Q: The target is an intradiol ring-cleavage dioxygenases domain-containing protein from Heteroconchia.

Target sequence: MSISYFILGCWLLNEVSAYQDRSCKPTSADILGPYYYPNVPRRRQICERDRAFHQQRHLLVEGRVMDETCRPLSGARIEVWQADADGHYLFKDMCRGHFYTQIRGNYAFLTLRPGKYSTDPTGRLFRPAHIHFRVVAPDHDILVTQMYFDGDSSLGVNDSCSTCSSDHPDLVVSTHEMCADESGKYCIDIAHFDLVLRRGSGVDVVKDVDDSLPELLDMAKEGK

Starting binder: MKIDGFDKRGIIAILFLNDPDDGLLSPETERLLDSDDPEDREKLRKIFRAAFADYIERFVLGR

Backbone model:
């Protein structure tokens, strides 16, 4: 009786059970919001046209798209959109893009941390900073969700959007700073955000909410 | 595996971001990512640090 068979057997059973227990829970859905536009450019540097892009610290977002058995989904289409660094949703191509997952299901894109914005006239209620995702893969339902940032004072019960999912821990990421040298002169923030799709016929999995697109668009234009 | 606080996924993200054609990592780089050899770890560290420096040149400095 080899130790490798029993320990490997228990280890392989635990690894197999861990891989079987690596059932990946589908990522929580969130609202689409009023600022989604289809047909955004294919690119992985989505805020490059923002004047702040060369003046502010960059945010690199990376992750994997997987199925419910934690297997990578290669060639998945990801659409992202966000407010610019000043909290404005601009039309067309500003801070918007689409790209595809690579052979390991991996993706990465470069952006700026989105600005927060107020949804009320007193300026006391804010949406937390967030990035919208729409993720499409064959034989899976389309995931619509948002990524949030740990430590944002507007998360959860303080979110001006009471129907948003900013209270869901699977949507809240930490960031890690990396600097080119010890001076701190050239630093970026890295966020890790994995996405798990539900198998299905391609219907949008989005949080059911009232969509006030025209009103929110007007607020974005005036959002200082 | 960690290089400058990045795990394997973060290393791949930086290497991928600098590919102007959305290309795949080279077979040698893929081999290095999976190697436990200390010499291979040092090769990968150099590749990663060069890619991060190139990111700074292209996207921070606008070259």
């Amino acid at each position: 009786m080899s130790i490798s068979y029993f320990i490997l057997g228990c280890w392989l059973l635990n690894e197999v059970s861990a891989y079987q227990d690596r059932s990946c829970k589908p990522t929580s859905a969130d609202i689409l919001g009023p600022y989604y536009y289809p047909n955004v450019p294919r690119r992985r540097q989505i805020c490059e046209r923002d004047r702040a892009f060369h003046q502010q610290r960059h945010l690199l977002v990376e992750g994997r798209v997987m199925d419910e058995t934690c297997r990578p989904l290669s060639g998945a289409r990801i659409e992202v959109w966000q407010a610019d660094a000043d909290g404005h949703y601009l039309f067309k191509d500003m801070c918007r893009g689409h790209f595809y997952t690579q052979i390991r299901g991996n993706y990465a894109f470069l952006t700026l941390r989105p600005g927060k914005y107020s949804t009320d006239p007193t300026g006391r209620l804010f949406r937390p900073a967030h990035i919208h995702f729409r993720v499409v893969a064959p034989d899976h339902d389309i995931l619509v969700t948002q990524m949030y940032f740990d430590g944002d004072s507007s998360l959860g019960v303080n979110d001006s959007c009471s129907t948003c999912s900013s209270d869901h821990p699977d949507l809240v990421v930490s960031t890690h700073e990396m600097c080119a040298d010890e001076s701190g002169k050239y630093c970026i923030d890295i966020a890790h955000f994995d996405l798990v799709l539900r198998r299905g016929s391609g219907v949008d999995v989005v949080k059911d909410v009232d969509d006030s697109l025209p009103e929110l668009l007007d607020m974005a234009k005036e959002g200082k | 595996m960690k290089i400058d606080g990045f795990d394997k996924r973060g290393i791949i993200a930086i290497l991928f971001l600098n590919d102007p054609d959305d290309g795949l990592l080279s077979p040698e780089t893929e081999r290095l990512l999976d190697s436990d050899d200390p010499e291979d770890r040092e090769k990968l560290r150099k590749i990663f640090r060069a890619a991060f420096a190139d990111y700074i040149e292209r996207f921070v400095l606008g070259r």

A: All structures here are modeled, so every effect on binding is a prediction, not a measurement.

Q: What does I14E+F48N do to the starting binder?

A: It is predicted to destabilize the complex and is dropped. Binder Ile14 rests against target Leu60, a nonpolar contact that glutamate gives up. Position 48 has no lasting target contact with either side chain. The binder also shifts, and its Asp22 loses salt bridges to target Arg42 and Arg44. Either edit could be responsible.

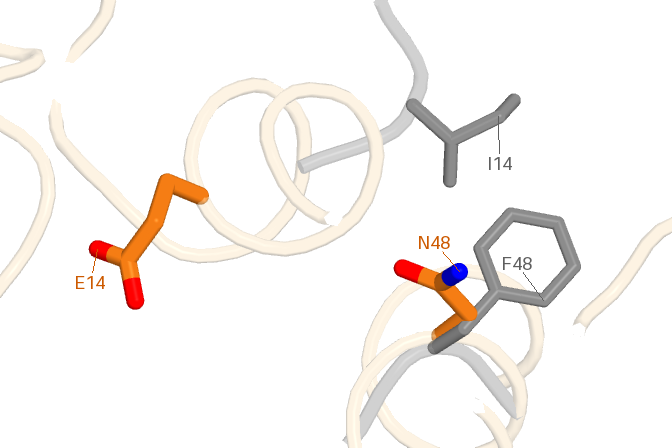
I14E+F48N, with the old binder overlaid on the new pose, old side chains gray and new ones orange; target residues, blue in close-ups, are too distant to appear. Throughout, dashed lines are the polar contacts of just the one model drawn; the text follows the consensus of the predictions, so the two can differ.

Q: And I14T+D22I?

A: This mutant is also predicted to destabilize the complex, so the start remains the best design so far. The smaller binder Thr14 only grazes target Leu60. In the binder's loop, Ile22 trades the salt bridges to target Arg42 and Arg44 for a faint touch on Gln102. The effects of these losses cannot be separated.

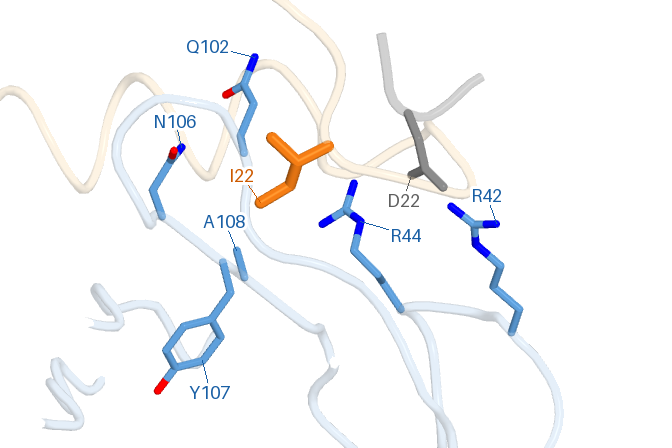
D22I near target Arg42, Arg44 and Gln102.

Q: What about F16I, in the binder's first helix?

A: It is predicted to stabilize the complex greatly and is carried forward. Like phenylalanine, Ile16 lies against target Arg44, Gln102 and Ala108, but it gains Asn106 while losing Tyr107 and a backbone hydrogen bond to Arg44. New backbone hydrogen bonds link binder Leu17 to target Gln45 and binder Asp22 to target Arg44. The smaller side chain may let its neighbors settle closer.

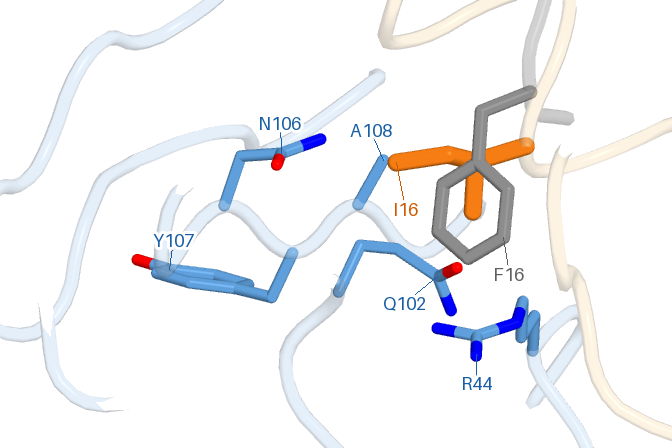
F16I among target Arg44, Gln102, Asn106, Tyr107 and Ala108.

Q: How does A13P fare on top of that?

A: Proline is predicted to stabilize the complex, and it is kept. It meets target Leu60 and Glu62 just as alanine does, so its own contacts do not explain the gain. Elsewhere, binder Ile14 reaches target Met178, while binder Phe6 leaves target Ala180 and Ile188.

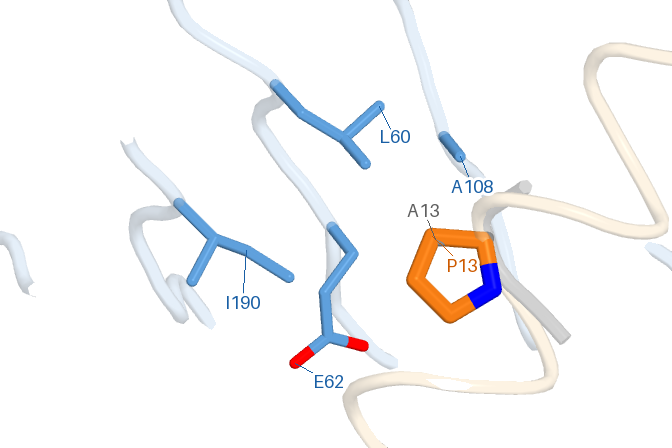
A13P beside target Leu60 and Glu62.

Q: What happens with G10E+D19L?

A: Together they are predicted to stabilize the complex, and both join the best design so far. Binder Gly10 hardly reaches the target, whereas Glu10 hydrogen-bonds to target His176 and leans on Met178. Binder residue 19 stays peripheral, but its loop rearranges: Pro20 and Asp21 form backbone hydrogen bonds to target Arg44 and Arg42, respectively, as binder Asp22 lets go of them. Neither edit can take sole credit.

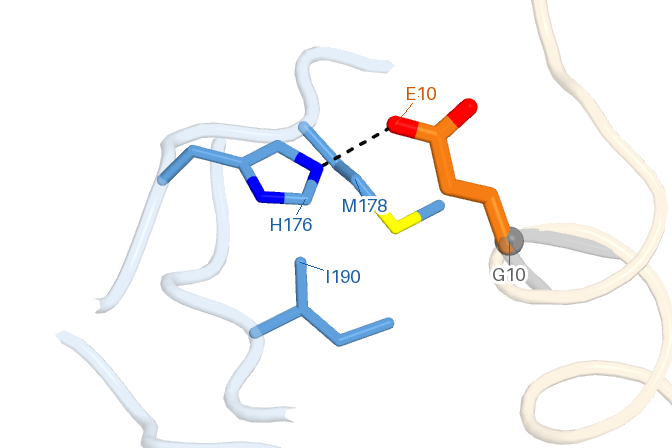
G10E with target His176, Met178 and Ile190.

Q: And R9V+I56M?

A: The pair is predicted to destabilize the complex and is set aside. Valine cannot keep binder Arg9's salt bridge to target Glu62, while binder Met56 still touches target Tyr186, as isoleucine does. Hydrogen bonds from binder Glu30 to target Arg104 and binder Arg49 to target Ala180 also disappear. Valine's poor fit to helices might contribute, but the cause is unresolved.

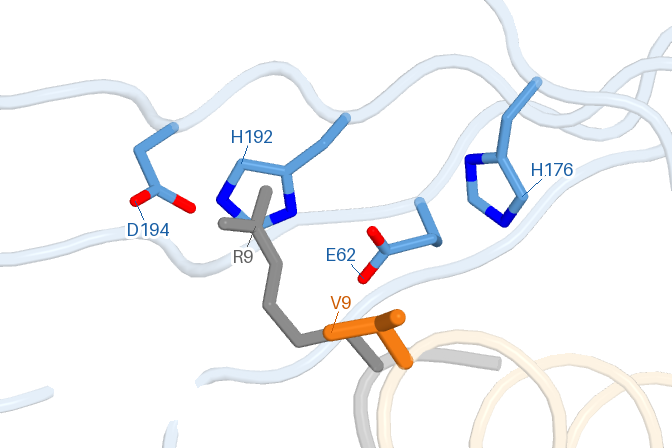
R9V near target Glu62, His176, His192 and Asp194.

Q: What does F59Y do in the binder's third helix?

A: Predicted stability is about unchanged, so Phe59 stays. Tyrosine keeps the contacts with target Gln45, Phe53 and Leu110, hydrogen-bonds to Gln45 and reaches Glu48. The new bond may only repay the cost of taking the hydroxyl out of water.

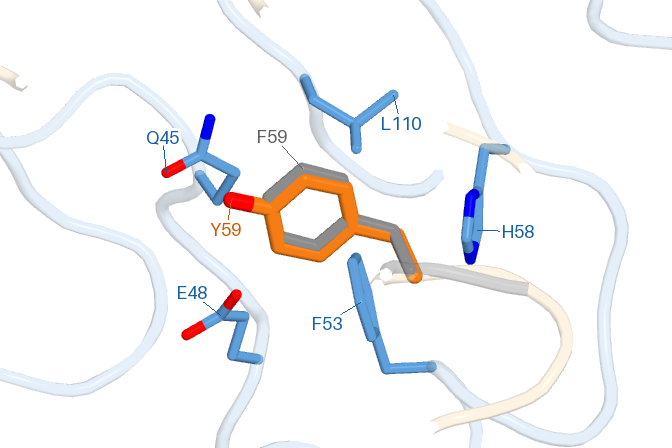
F59Y among target Gln45, Glu48, Phe53 and Leu110.

Q: How about L24V+E30R?

A: The complex is predicted to be about as stable as before, and neither edit is kept. The shorter binder Val24 nearly loses target Gln102. In the binder's second helix, Arg30 gives up glutamate's salt bridge and backbone hydrogen bond to target Arg104 and lies against Ile103 instead. That charge pair therefore seems dispensable.

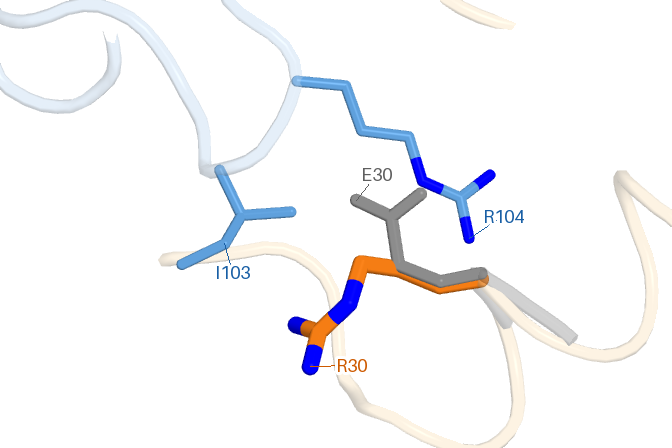
E30R beside target Ile103 and Arg104.

Q: And Y55L?

A: It is predicted to neither stabilize nor destabilize the complex, so Tyr55 remains. Leucine holds on to target Ile188 but loses Leu110 and the hydrogen bond to His58. New contacts elsewhere, including binder Leu17 with target Arg44 and Ala108, may compensate.

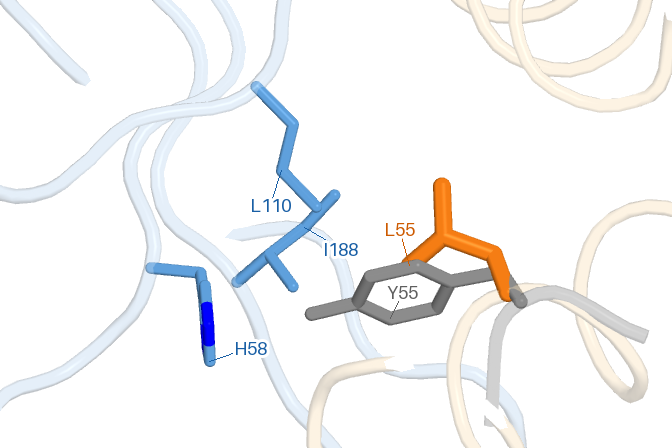
Y55L with target His58, Leu110 and Ile188.

Q: What comes of E10Y?

A: Tyrosine here is predicted to destabilize the complex, and Glu10 stays. The ring settles on target Ile190, giving up the hydrogen bond to His176 and the contact with Met178. Binder Arg9 also loses its salt bridge to target Glu62. A bulky ring seems unable to meet the histidine as glutamate's carboxylate does.

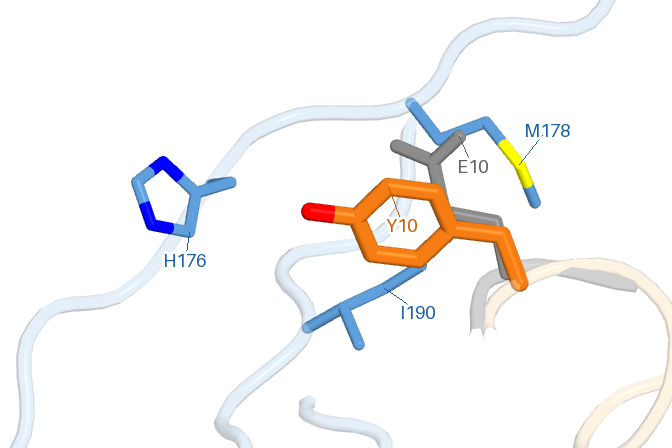
E10Y near target His176, Met178 and Ile190.

Q: What about R9N?

A: The prediction is essentially no change in stability, and Arg9 is retained. Asparagine loses the salt bridge to target Glu62 and only brushes that residue and His192, while binder Phe48 and Phe52 gain contact with target Met178. Losing this bridge is therefore unlikely, by itself, to explain R9V+I56M or E10Y.

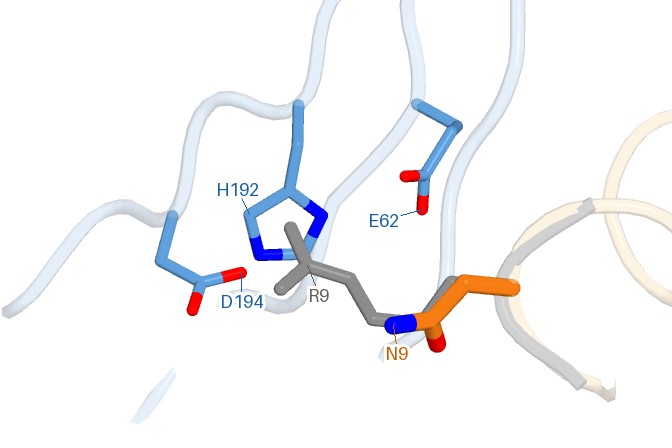
R9N near target Glu62, His192 and Asp194.

Q: And P13A, which restores the alanine?

A: It leaves predicted stability about the same, so Pro13 stays. Both residues sit against target Leu60 and Glu62, and binder Arg9 now also touches target Arg64. Proline's earlier advantage does not show with Glu10 and Leu19 present, so it may depend on the surrounding sequence.

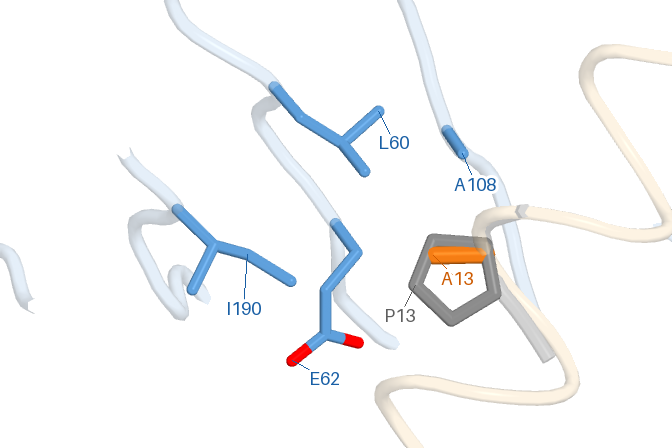
P13A beside target Leu60 and Glu62.

Q: How does F52Y fare?

A: This mutant is predicted to be neutral for stability and is not carried forward. Binder Phe52 lies against target Cys179 and Ala180. Tyrosine contacts target Met178 and Ala180 and hydrogen-bonds to their backbones and that of Tyr186. As at binder position 59, extra hydrogen bonding brings no clear predicted benefit.

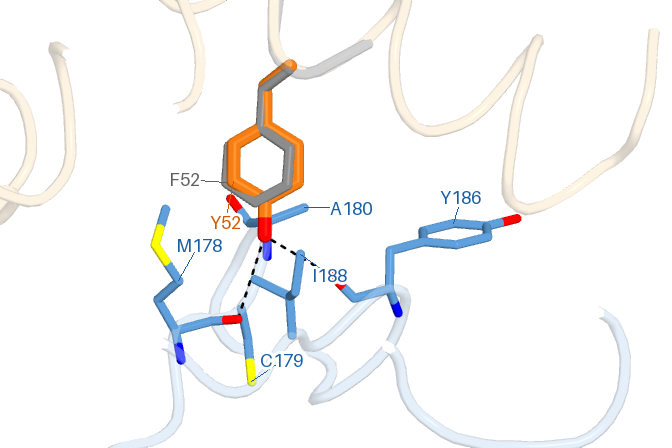
F52Y among target Met178, Cys179, Ala180 and Tyr186.

Q: What does L17Y+D22S do?

A: It is predicted to destabilize the complex, so both edits are dropped. Binder Leu17 fits against target Leu60, Phe109 and Leu110, and tyrosine loses Phe109. Binder Ser22 makes a backbone hydrogen bond to target Arg42, which Asp22 only skims, while binder Glu30 loses contacts with target Arg104. The larger, more polar ring may suit the nonpolar patch poorly, though no mutant isolates it.

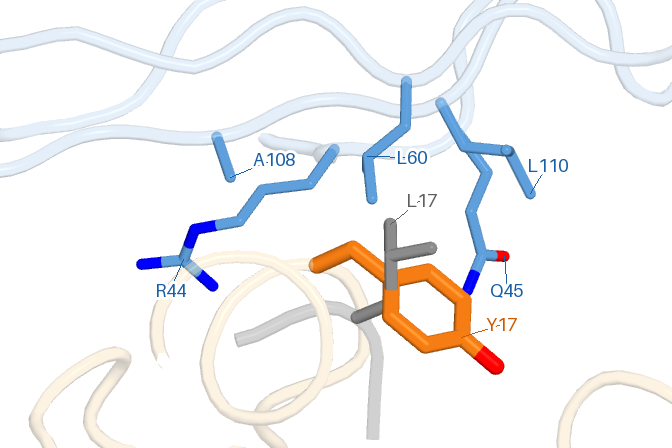
L17Y near target Leu60, Ala108 and Leu110, with the old binder overlaid on the new pose.

Q: And E10R?

A: Reversing the charge is predicted to destabilize the complex, and Glu10 is retained. Arginine loses the hydrogen bond to target His176 and makes only glancing contact with His176, Glu177 and Met178. Binder Arg9 loses its bridge to target Glu62, and binder Leu17 leaves target Leu60. Together with E10Y, this suggests the site prefers a good hydrogen-bond acceptor.

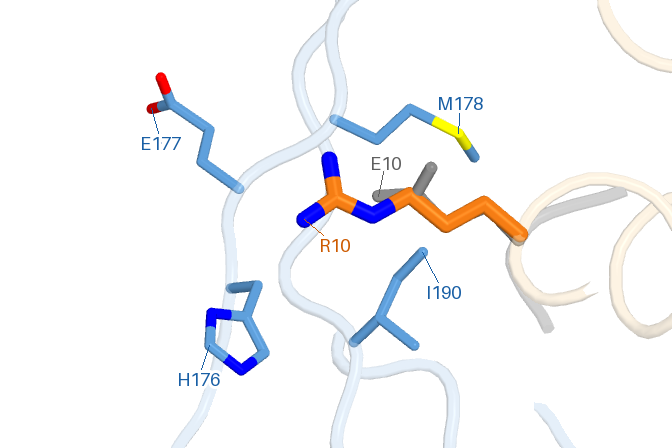
E10R near target His176, Glu177 and Met178.

Q: Which design is best overall?

A: The one carrying G10E+A13P+F16I+D19L, which together are predicted to stabilize the complex greatly relative to the start. Its interface is modeled with confidence.

Final binder: MKIDGFDKREIIPILILNLPDDGLLSPETERLLDSDDPEDREKLRKIFRAAFADYIERFVLGR

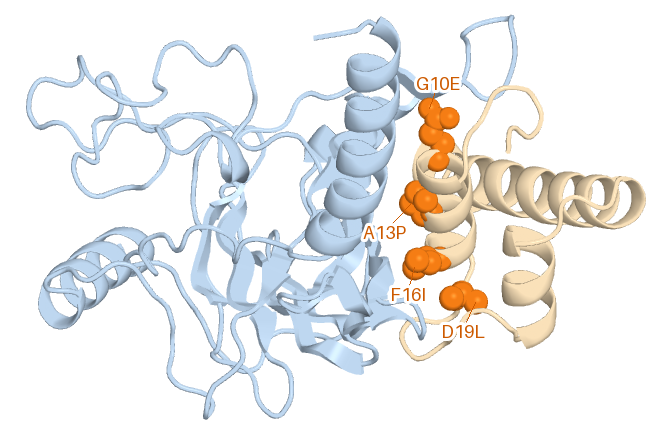
The whole final complex, with the target pale blue, the binder pale orange and side chains that differ from the start as orange spheres.

Q: What does this target want from a binder?

A: The predictions favor a first helix that lays compact nonpolar side chains on the target's strands. Isoleucine rather than phenylalanine at binder position 16, against target Arg44, Gln102, Asn106 and Ala108, has the clearest support. Binder Ile14 and Leu17 cover the patch around target Leu60, though their evidence comes from paired edits. Binder position 10 favors glutamate, facing target His176, and position 13 accepts proline or alanine.

In the favored model, the binder's loop holds target Arg42, Arg44 and Gln102 through backbone hydrogen bonds. Its third helix sets Phe52, Tyr55, Ile56 and Phe59 against a surface that includes target Leu110, Ala180, Tyr186 and Ile188. Added hydroxyls at binder positions 52 and 59 bring no predicted gain, and the salt bridges from binder Arg9 and Glu30 appear optional. The predictions argue against tyrosine or arginine at binder position 10 and, less certainly, against polar residues at 14, tyrosine at 17, and valine at 9 combined with methionine at 56.